# A minibinder against a Burkholderiaceae isochorismatase

A tyrosine projects from the strands of this Burkholderiaceae isochorismatase, and three side chains of the 68-residue starting binder gather around it. Every structure and binding outcome here comes from computation rather than experiment.

Target sequence: MNTSTTPFTVSVYPIQQEPGVWFANYMISEYRNGAERVVANVSMRHATHCSEAKAKQAARQAGKSAAARMQRSAQRRAPSGQA

Starting binder: MSAEEKYALAIARIIEKRLLEYLRRGSKRGRSLARFLIDGNISVAKRNGFSQELIDRLESLKRRYLDS

In silico complex, binder last:
């Protein structure tokens, strides 16, 4: 967790569906008072890859994109200093 | 239930579905693939430092469907 500046953390969980066929889940969690709470849990069952590493990379990238969208959505809901 | 426990259940259910799909075929190859799958995912869970809850659930699936 050493580089995240967002309130959301992405974890990836590679799963071997069968020999030579991998996908991964990603989970997005939110830090709150020192505890993690899950805000998304997505299985990428249709995005298969030939290796654990490729599945992890794909899920990490997808999770990062989703977390960024959540961050922007949260910022839009919170008025920026309006009186 | 903790976030890690909820996630462990979700992953274990995905793997159980795959095991059952292979085992439904009723062939020796289907059982061999199911065993390879569960052993491989137990190894993945340990290697990646997944929760003990997940590892315990996967080992239980192996005993229930393959070793009993």
């Amino acid at each position: 967790m050493n580089t995240s500046t967002t309130p959301f953390t992405v974890s990836v969980y590679p799963i071997q569906q069968e020999p030579g066929v991998w996908f991964a889940n990603y989970m997005i969690s939110e830090y709150r008072n020192g505890a993690e709470r899950v805000v998304a849990n997505v299985s990428m069952r249709h995005a298969t890859h030939c290796s654990e590493a490729k599945a992890k990379q794909a899920a990490r990238q997808a999770g990062k994109s989703a977390a960024a969208r959540m961050q922007r959505s949260a910022q839009r809901r919170a008025p920026s200093g309006q009186a | 239930m903790s976030a890690e426990e909820k996630y462990a259940l979700a992953i274990a259910r995905i793997i159980e579905k795959r095991l059952l799909e292979y085992l439904r075929r009723g062939s020796k190859r289907g059982r061999s693939l199911a065993r390879f799958l569960i052993d491989g995912n137990i190894s993945v869970a340990k290697r990646n430092g997944f929760s003990q809850e997940l590892i315990d659930r996967l080992e239980s699936l192996k005993r229930r469907y393959l070793d009993s």

That tyrosine is target Tyr13. Residues belong to the binder unless marked as the target's. Each step alters the incumbent, the best design so far.

## 1. Histidine in place of Gly40, tyrosine in place of Phe50

Gly40 in helix 2 grazes target Gln16, while loop residue Phe50 rests against target Tyr13 and Pro14. In this model, the pair appears to weaken binding. No reliable pose emerges, so contacts cannot explain why.

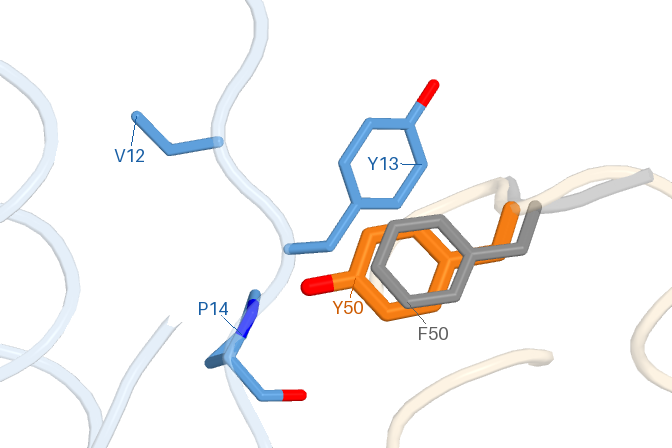
Tyrosine in place of Phe50, overlaid on the earlier pose near target Tyr13 and Pro14, with the old side chain gray, the new orange and target residues blue. Here and below, any dashes link polar atoms that lie close in one sampled model; the text counts only contacts that most of the models share.

## 2. Glutamate in place of Lys6, phenylalanine in place of Tyr7

In helix 1, Lys6 has no lasting target partner, and Tyr7 covers target Tyr13, Asn25 and Met27. Predicted affinity is higher, and this variant becomes the incumbent. Glu6 meets target Val38, while Phe7 adds target Ser11, Val12 and Tyr26. Losing the hydroxyl may seat the ring better, though either swap could be responsible.

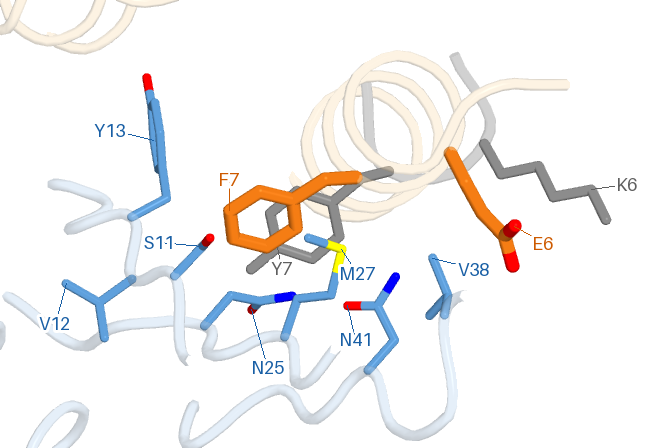
Glutamate and phenylalanine in place of Lys6 and Tyr7, near target Tyr13, Met27 and Val38.

## 3. Methionine in place of Phe36, alanine in place of Gly40

Phe36 in helix 2 lies across target Gln16, Glu18 and Pro19; Gly40 skims target Gln16. Modelled binding deteriorates sharply, and no dependable pose remains. The flat ring may be missed, or the added methyl may crowd the target.

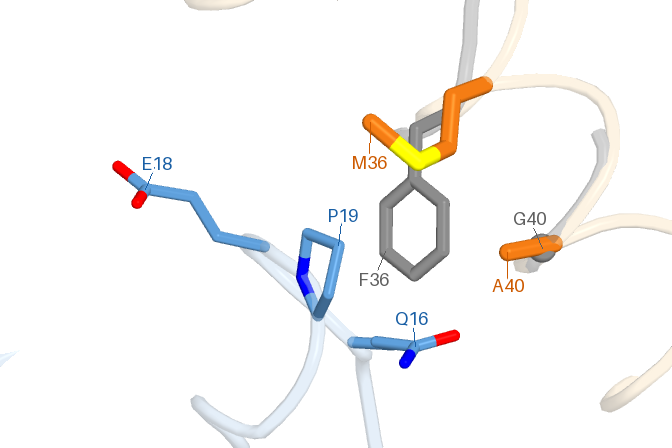
Methionine and alanine in place of Phe36 and Gly40, near target Gln16, Glu18 and Pro19.

## 4. Valine in place of Ile11, alanine in place of Leu37

Ile11 in helix 1 touches target Tyr13, and Leu37 in helix 2 touches target Gln17. The swaps appear to leave the modelled binder far worse at binding. Its placement is uncertain, but trimming both side chains plausibly removes needed packing.

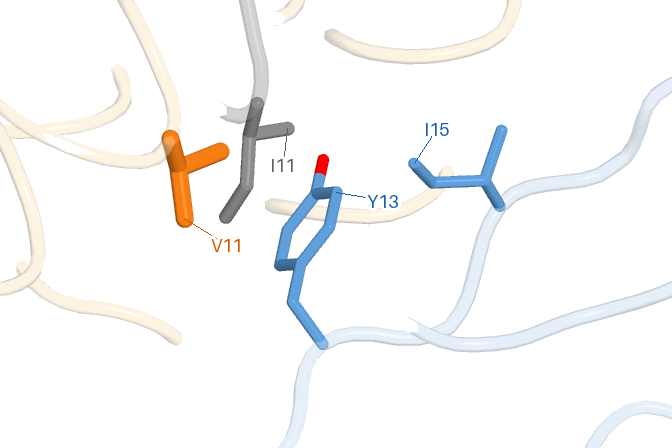
Valine in place of Ile11, near target Tyr13 and Ile15.

## 5. Valine in place of Ile14

Ile14 in helix 1 leans on target Ile15 and Phe23. Computed affinity is about the same, so the incumbent stays. Valine keeps only target Phe23, suggesting that isoleucine's extra carbon contributes little.

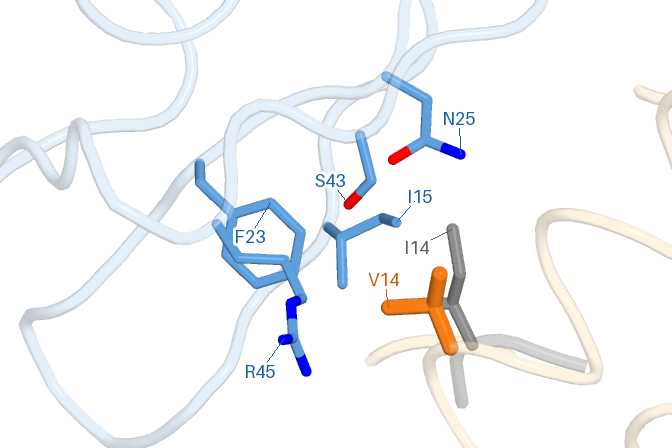
Valine in place of Ile14, near target Ile15 and Phe23.

## 6. Glutamine in place of Leu37

Leu37 sits against target Gln17. Predicted binding deteriorates versus the incumbent. Glutamine only brushes target Gln16 and Gln17, so nonpolar packing probably suits this spot despite its polar neighbors.

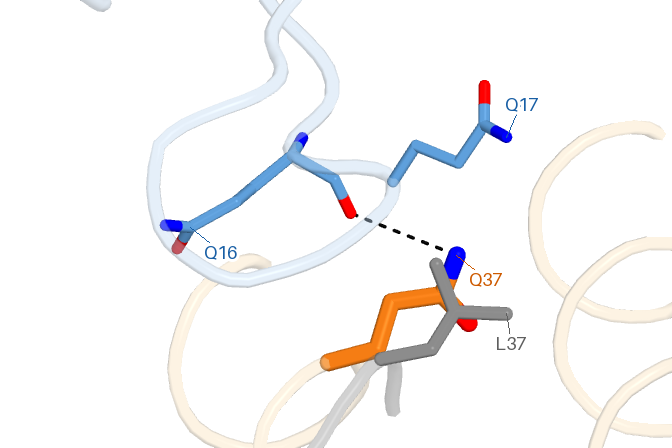
Glutamine in place of Leu37, near target Gln16 and Gln17.

## 7. Glutamine in place of Glu6, serine in place of Ile14

Glu6 contacts target Val38, and Ile14 contacts target Ile15 and Phe23. In this model, the pair appears to improve binding greatly, and both swaps carry forward. Ser14 hydrogen-bonds to target Asn25 and Ser43. Backbone hydrogen bonds also link Gln6 with target Asn41 and Ala10 with target Asn25, although two others disappear elsewhere. A small polar residue may let helix 1 settle against the strands, but neither swap is tested alone.

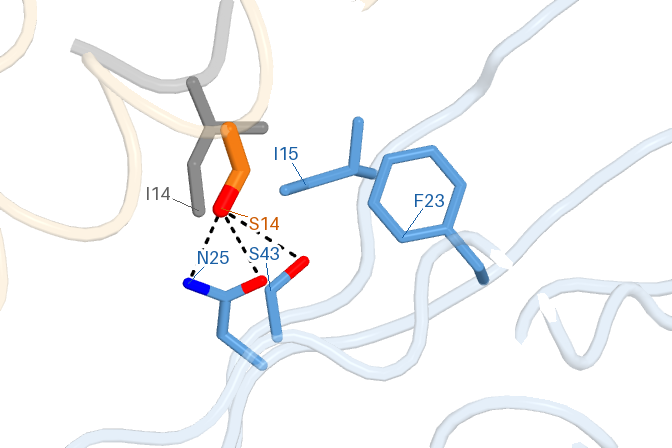
Serine in place of Ile14, near target Phe23, Asn25 and Ser43.

## 8. Lysine in place of Tyr22

Tyr22 in helix 1 hydrogen-bonds to target Gln17 and Glu18. Expected affinity is much lower than the incumbent's. Lysine touches target Gln17 and bonds to its backbone, but Ala10 loses its contacts and Arg18 loses a hydrogen bond. A flexible chain may brace the helix less well than a ring.

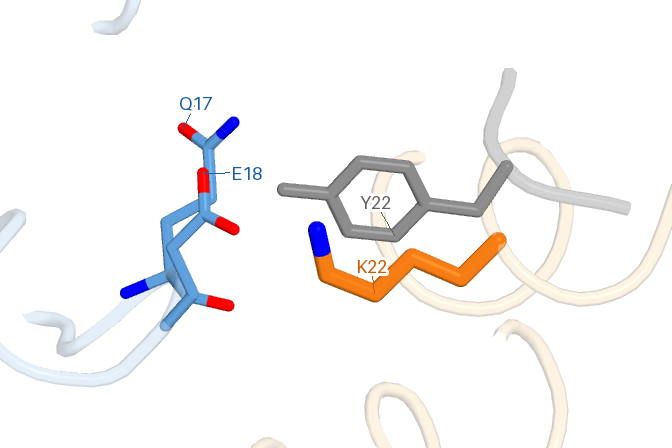
Lysine in place of Tyr22, near target Gln17 and Glu18.

## 9. Valine in place of Gln6, asparagine in place of Phe7

Gln6 engages target Val38 and Asn41, while Phe7 spans the strands around target Tyr13 and Asn25. Computed binding falls steeply. Val6 retains only target Val38, and Asn7 only target Tyr13 and Met27. Reduced ring coverage and lost backbone bonds could both contribute.

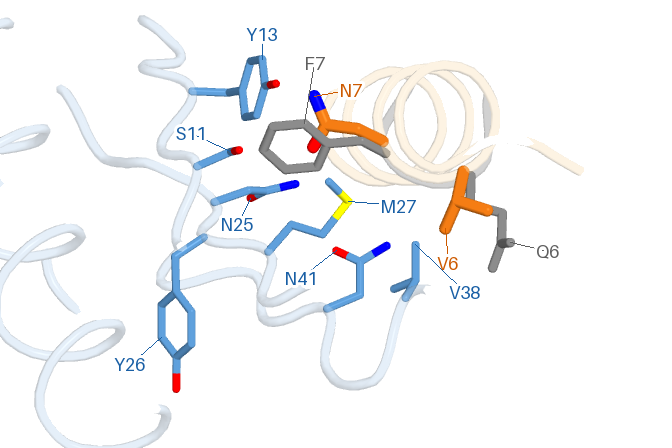
Valine and asparagine in place of Gln6 and Phe7, near target Tyr13, Met27 and Val38.

## 10. Proline in place of Ala3, methionine in place of Arg18

In helix 1, Ala3 touches target Met27 and Glu36; Arg18 hydrogen-bonds to target Gln17 and the backbone of target Arg45. The pair appears to weaken modelled binding. Both replacements gain packing, but arginine's hydrogen bonds vanish, as do those at Gln6 and Ala10. Those bonds may matter more than relieving repulsion from target Arg45.

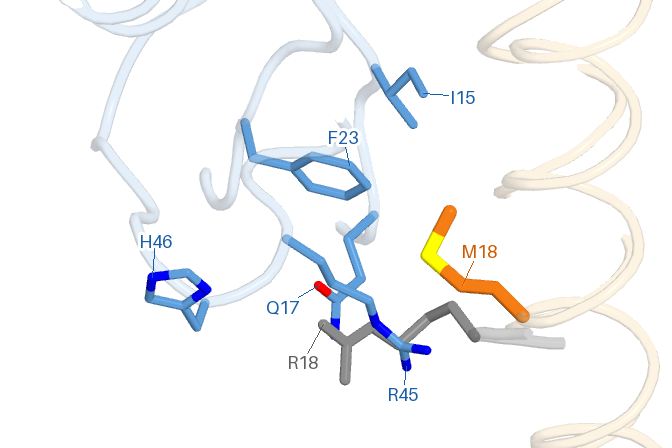
Methionine in place of Arg18, near target Gln17, Phe23 and Arg45.

## 11. Methionine in place of Ile11, aspartate in place of Arg18

Ile11 nestles among target Tyr13, Ile15 and Asn25, and Arg18 bridges target Gln17 and Arg45. Predicted affinity is far lower, with no trustworthy pose. Aspartate may be too short to bridge despite its complementary charge, or methionine may fit poorly.

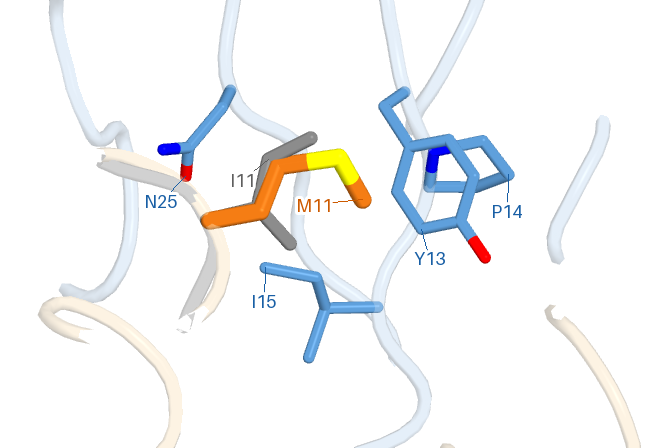
Methionine in place of Ile11, overlaid on the earlier pose near target Tyr13, Ile15 and Asn25.

## 12. Glutamine in place of Lys17, phenylalanine in place of Tyr22

Lys17 in helix 1 lies against target Arg45; Tyr22 bonds to target Gln17 and Glu18. Modelled binding holds roughly steady, and the incumbent stays. The new glutamine still touches target Arg45, and Phe22 rests on target Gln17. Together with step 8, this suggests that the ring matters more than its hydroxyl.

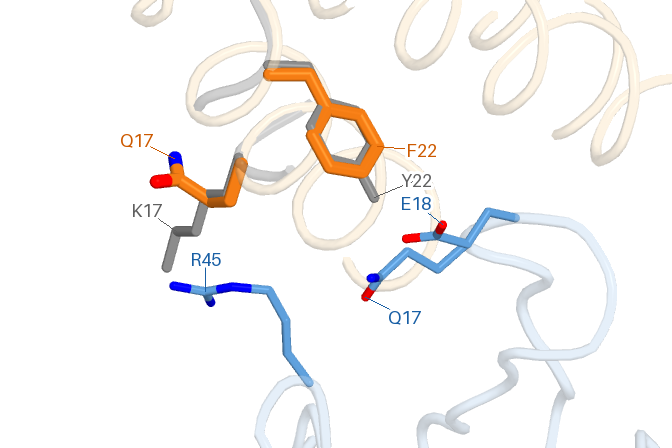
Glutamine and phenylalanine in place of Lys17 and Tyr22, near target Gln17, Glu18 and Arg45.

## 13. Isoleucine in place of Ala10, proline in place of Glu21

Ala10 contacts target Asn25 and Asn41, while Glu21 forms a salt bridge with target Arg45. In this model, the swaps appear to leave binding much weaker. Ile10 keeps only target Asn41, and the salt bridge disappears. Added bulk may lift helix 1 away, or proline may distort it.

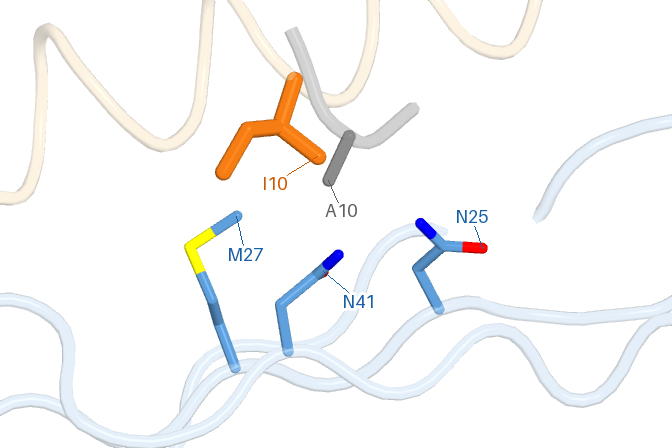
Isoleucine in place of Ala10, near target Asn25, Met27 and Asn41.

## 14. Phenylalanine in place of Ile11

Ile11 fits between target Tyr13, Ile15 and Asn25. Computed affinity is far below the incumbent's. Phe11 reaches only target Tyr13, and Ala3, Gln6 and Phe7 lose contacts too. The ring seems too bulky for this space and probably displaces the helix.

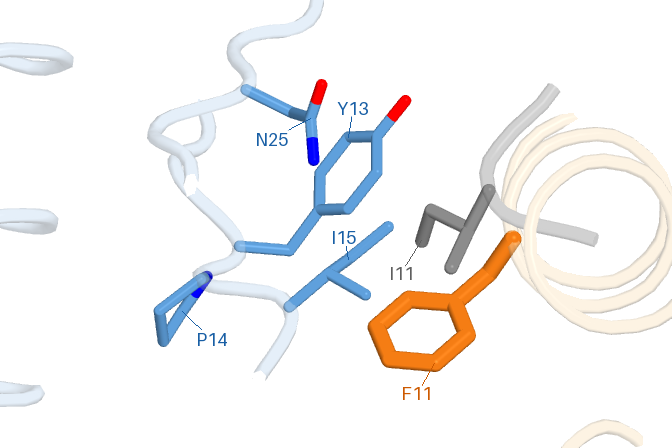
Phenylalanine in place of Ile11, near target Tyr13, Ile15 and Asn25.

## 15. Proline in place of Ala3, lysine in place of Phe50

Ala3 meets target Met27 and Glu36, and Phe50 meets target Tyr13. Predicted binding deteriorates severely. Both positions keep their partners, and modest packing losses at Ala10 and Phe36 hardly explain so large a drop.

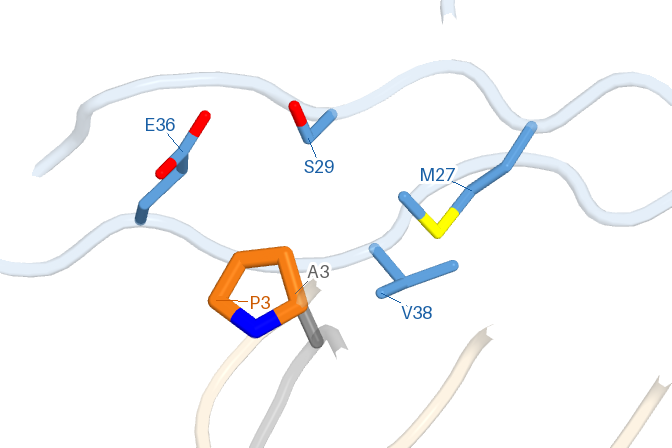
Proline in place of Ala3, near target Met27 and Glu36.

## 16. Tyrosine in place of Arg18, glutamine in place of Tyr22

Between them, Arg18 and Tyr22 hydrogen-bond to target Gln17, Glu18 and Arg45. The modelled binder appears far worse at binding. Tyr18 merely grazes target Arg45 and Gln22 finds no stable partner, which likely loosens this end of helix 1.

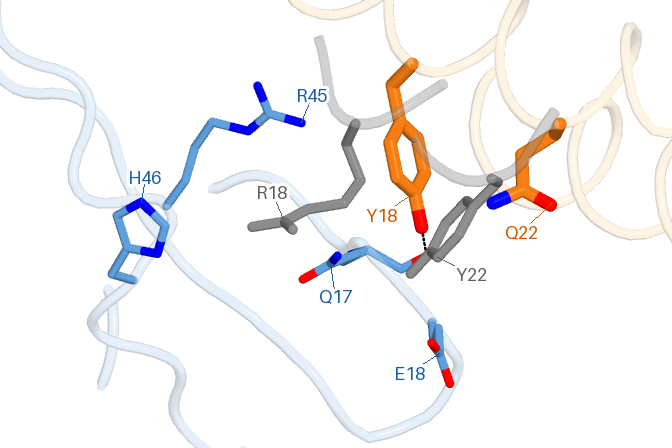
Tyrosine and glutamine in place of Arg18 and Tyr22, near target Gln17, Glu18 and Arg45.

## 17. Arginine in place of Gln6, alanine in place of Ile15

Gln6 contacts target Val38 and Asn41, and the binder's Ile15 touches the target's Ile15. Expected affinity is much lower. Without a credible pose, the cause remains open.

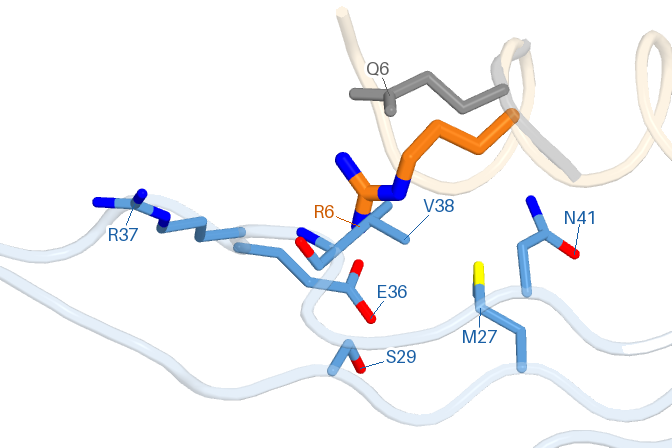
Arginine in place of Gln6, overlaid on the earlier pose near target Val38 and Asn41.

## 18. Glutamine in place of Val44

Val44 in helix 2 scarcely reaches target Tyr13. Predicted binding improves, and the swap is kept. Gln44 hydrogen-bonds to the backbone of target Pro14, so the gain probably comes from a longer side chain whose amide can reach the carbonyl there.

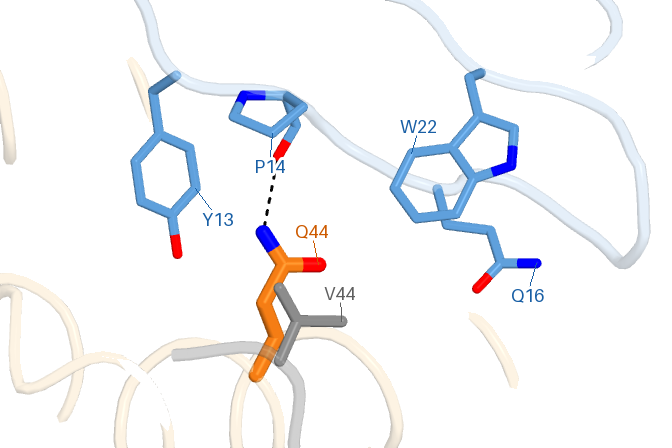
Glutamine in place of Val44, near target Tyr13, Pro14 and Trp22.

## What this target wants

The best design comes from step 18 and is predicted to bind far better than the start. It carries the swaps to Gln6, Phe7, Ser14 and Gln44.

Final binder: MSAEEQFALAIARSIEKRLLEYLRRGSKRGRSLARFLIDGNISQAKRNGFSQELIDRLESLKRRYLDS

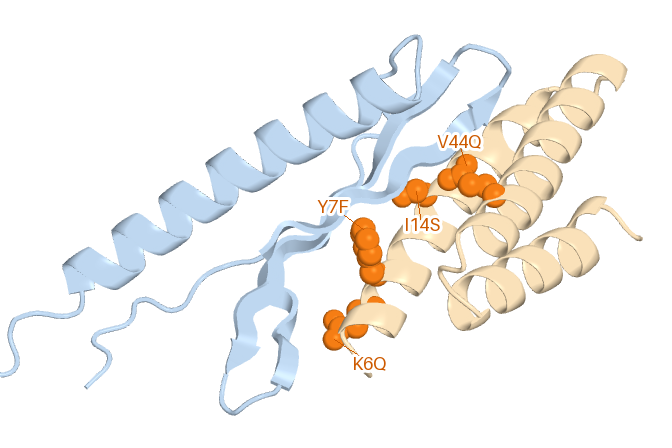
The final complex, with the target pale blue, the binder pale orange and side chains that differ from the start as orange spheres.

The predictions favor a nonpolar cluster around target Tyr13, with phenylalanines at binder positions 7 and 50 and isoleucine at 11. Nearby, they favor a small Ala10 and polar Gln6 and Ser14, facing target Asn25, Asn41 and Ser43.

Around target Gln17 and Arg45, they favor the long, hydrogen-bonding Arg18, acidic Glu21, aromatic rings at 22 and 36, and nonpolar Leu37. Gln44 adds a bond to the target's backbone.

Single swaps argue against phenylalanine at 11, lysine at 22 and glutamine at 37. Less certainly, because the evidence comes from paired swaps, the predictions also disfavor prolines in helix 1, added bulk at 10 or 40, and replacing Arg18 to remove its charge repulsion.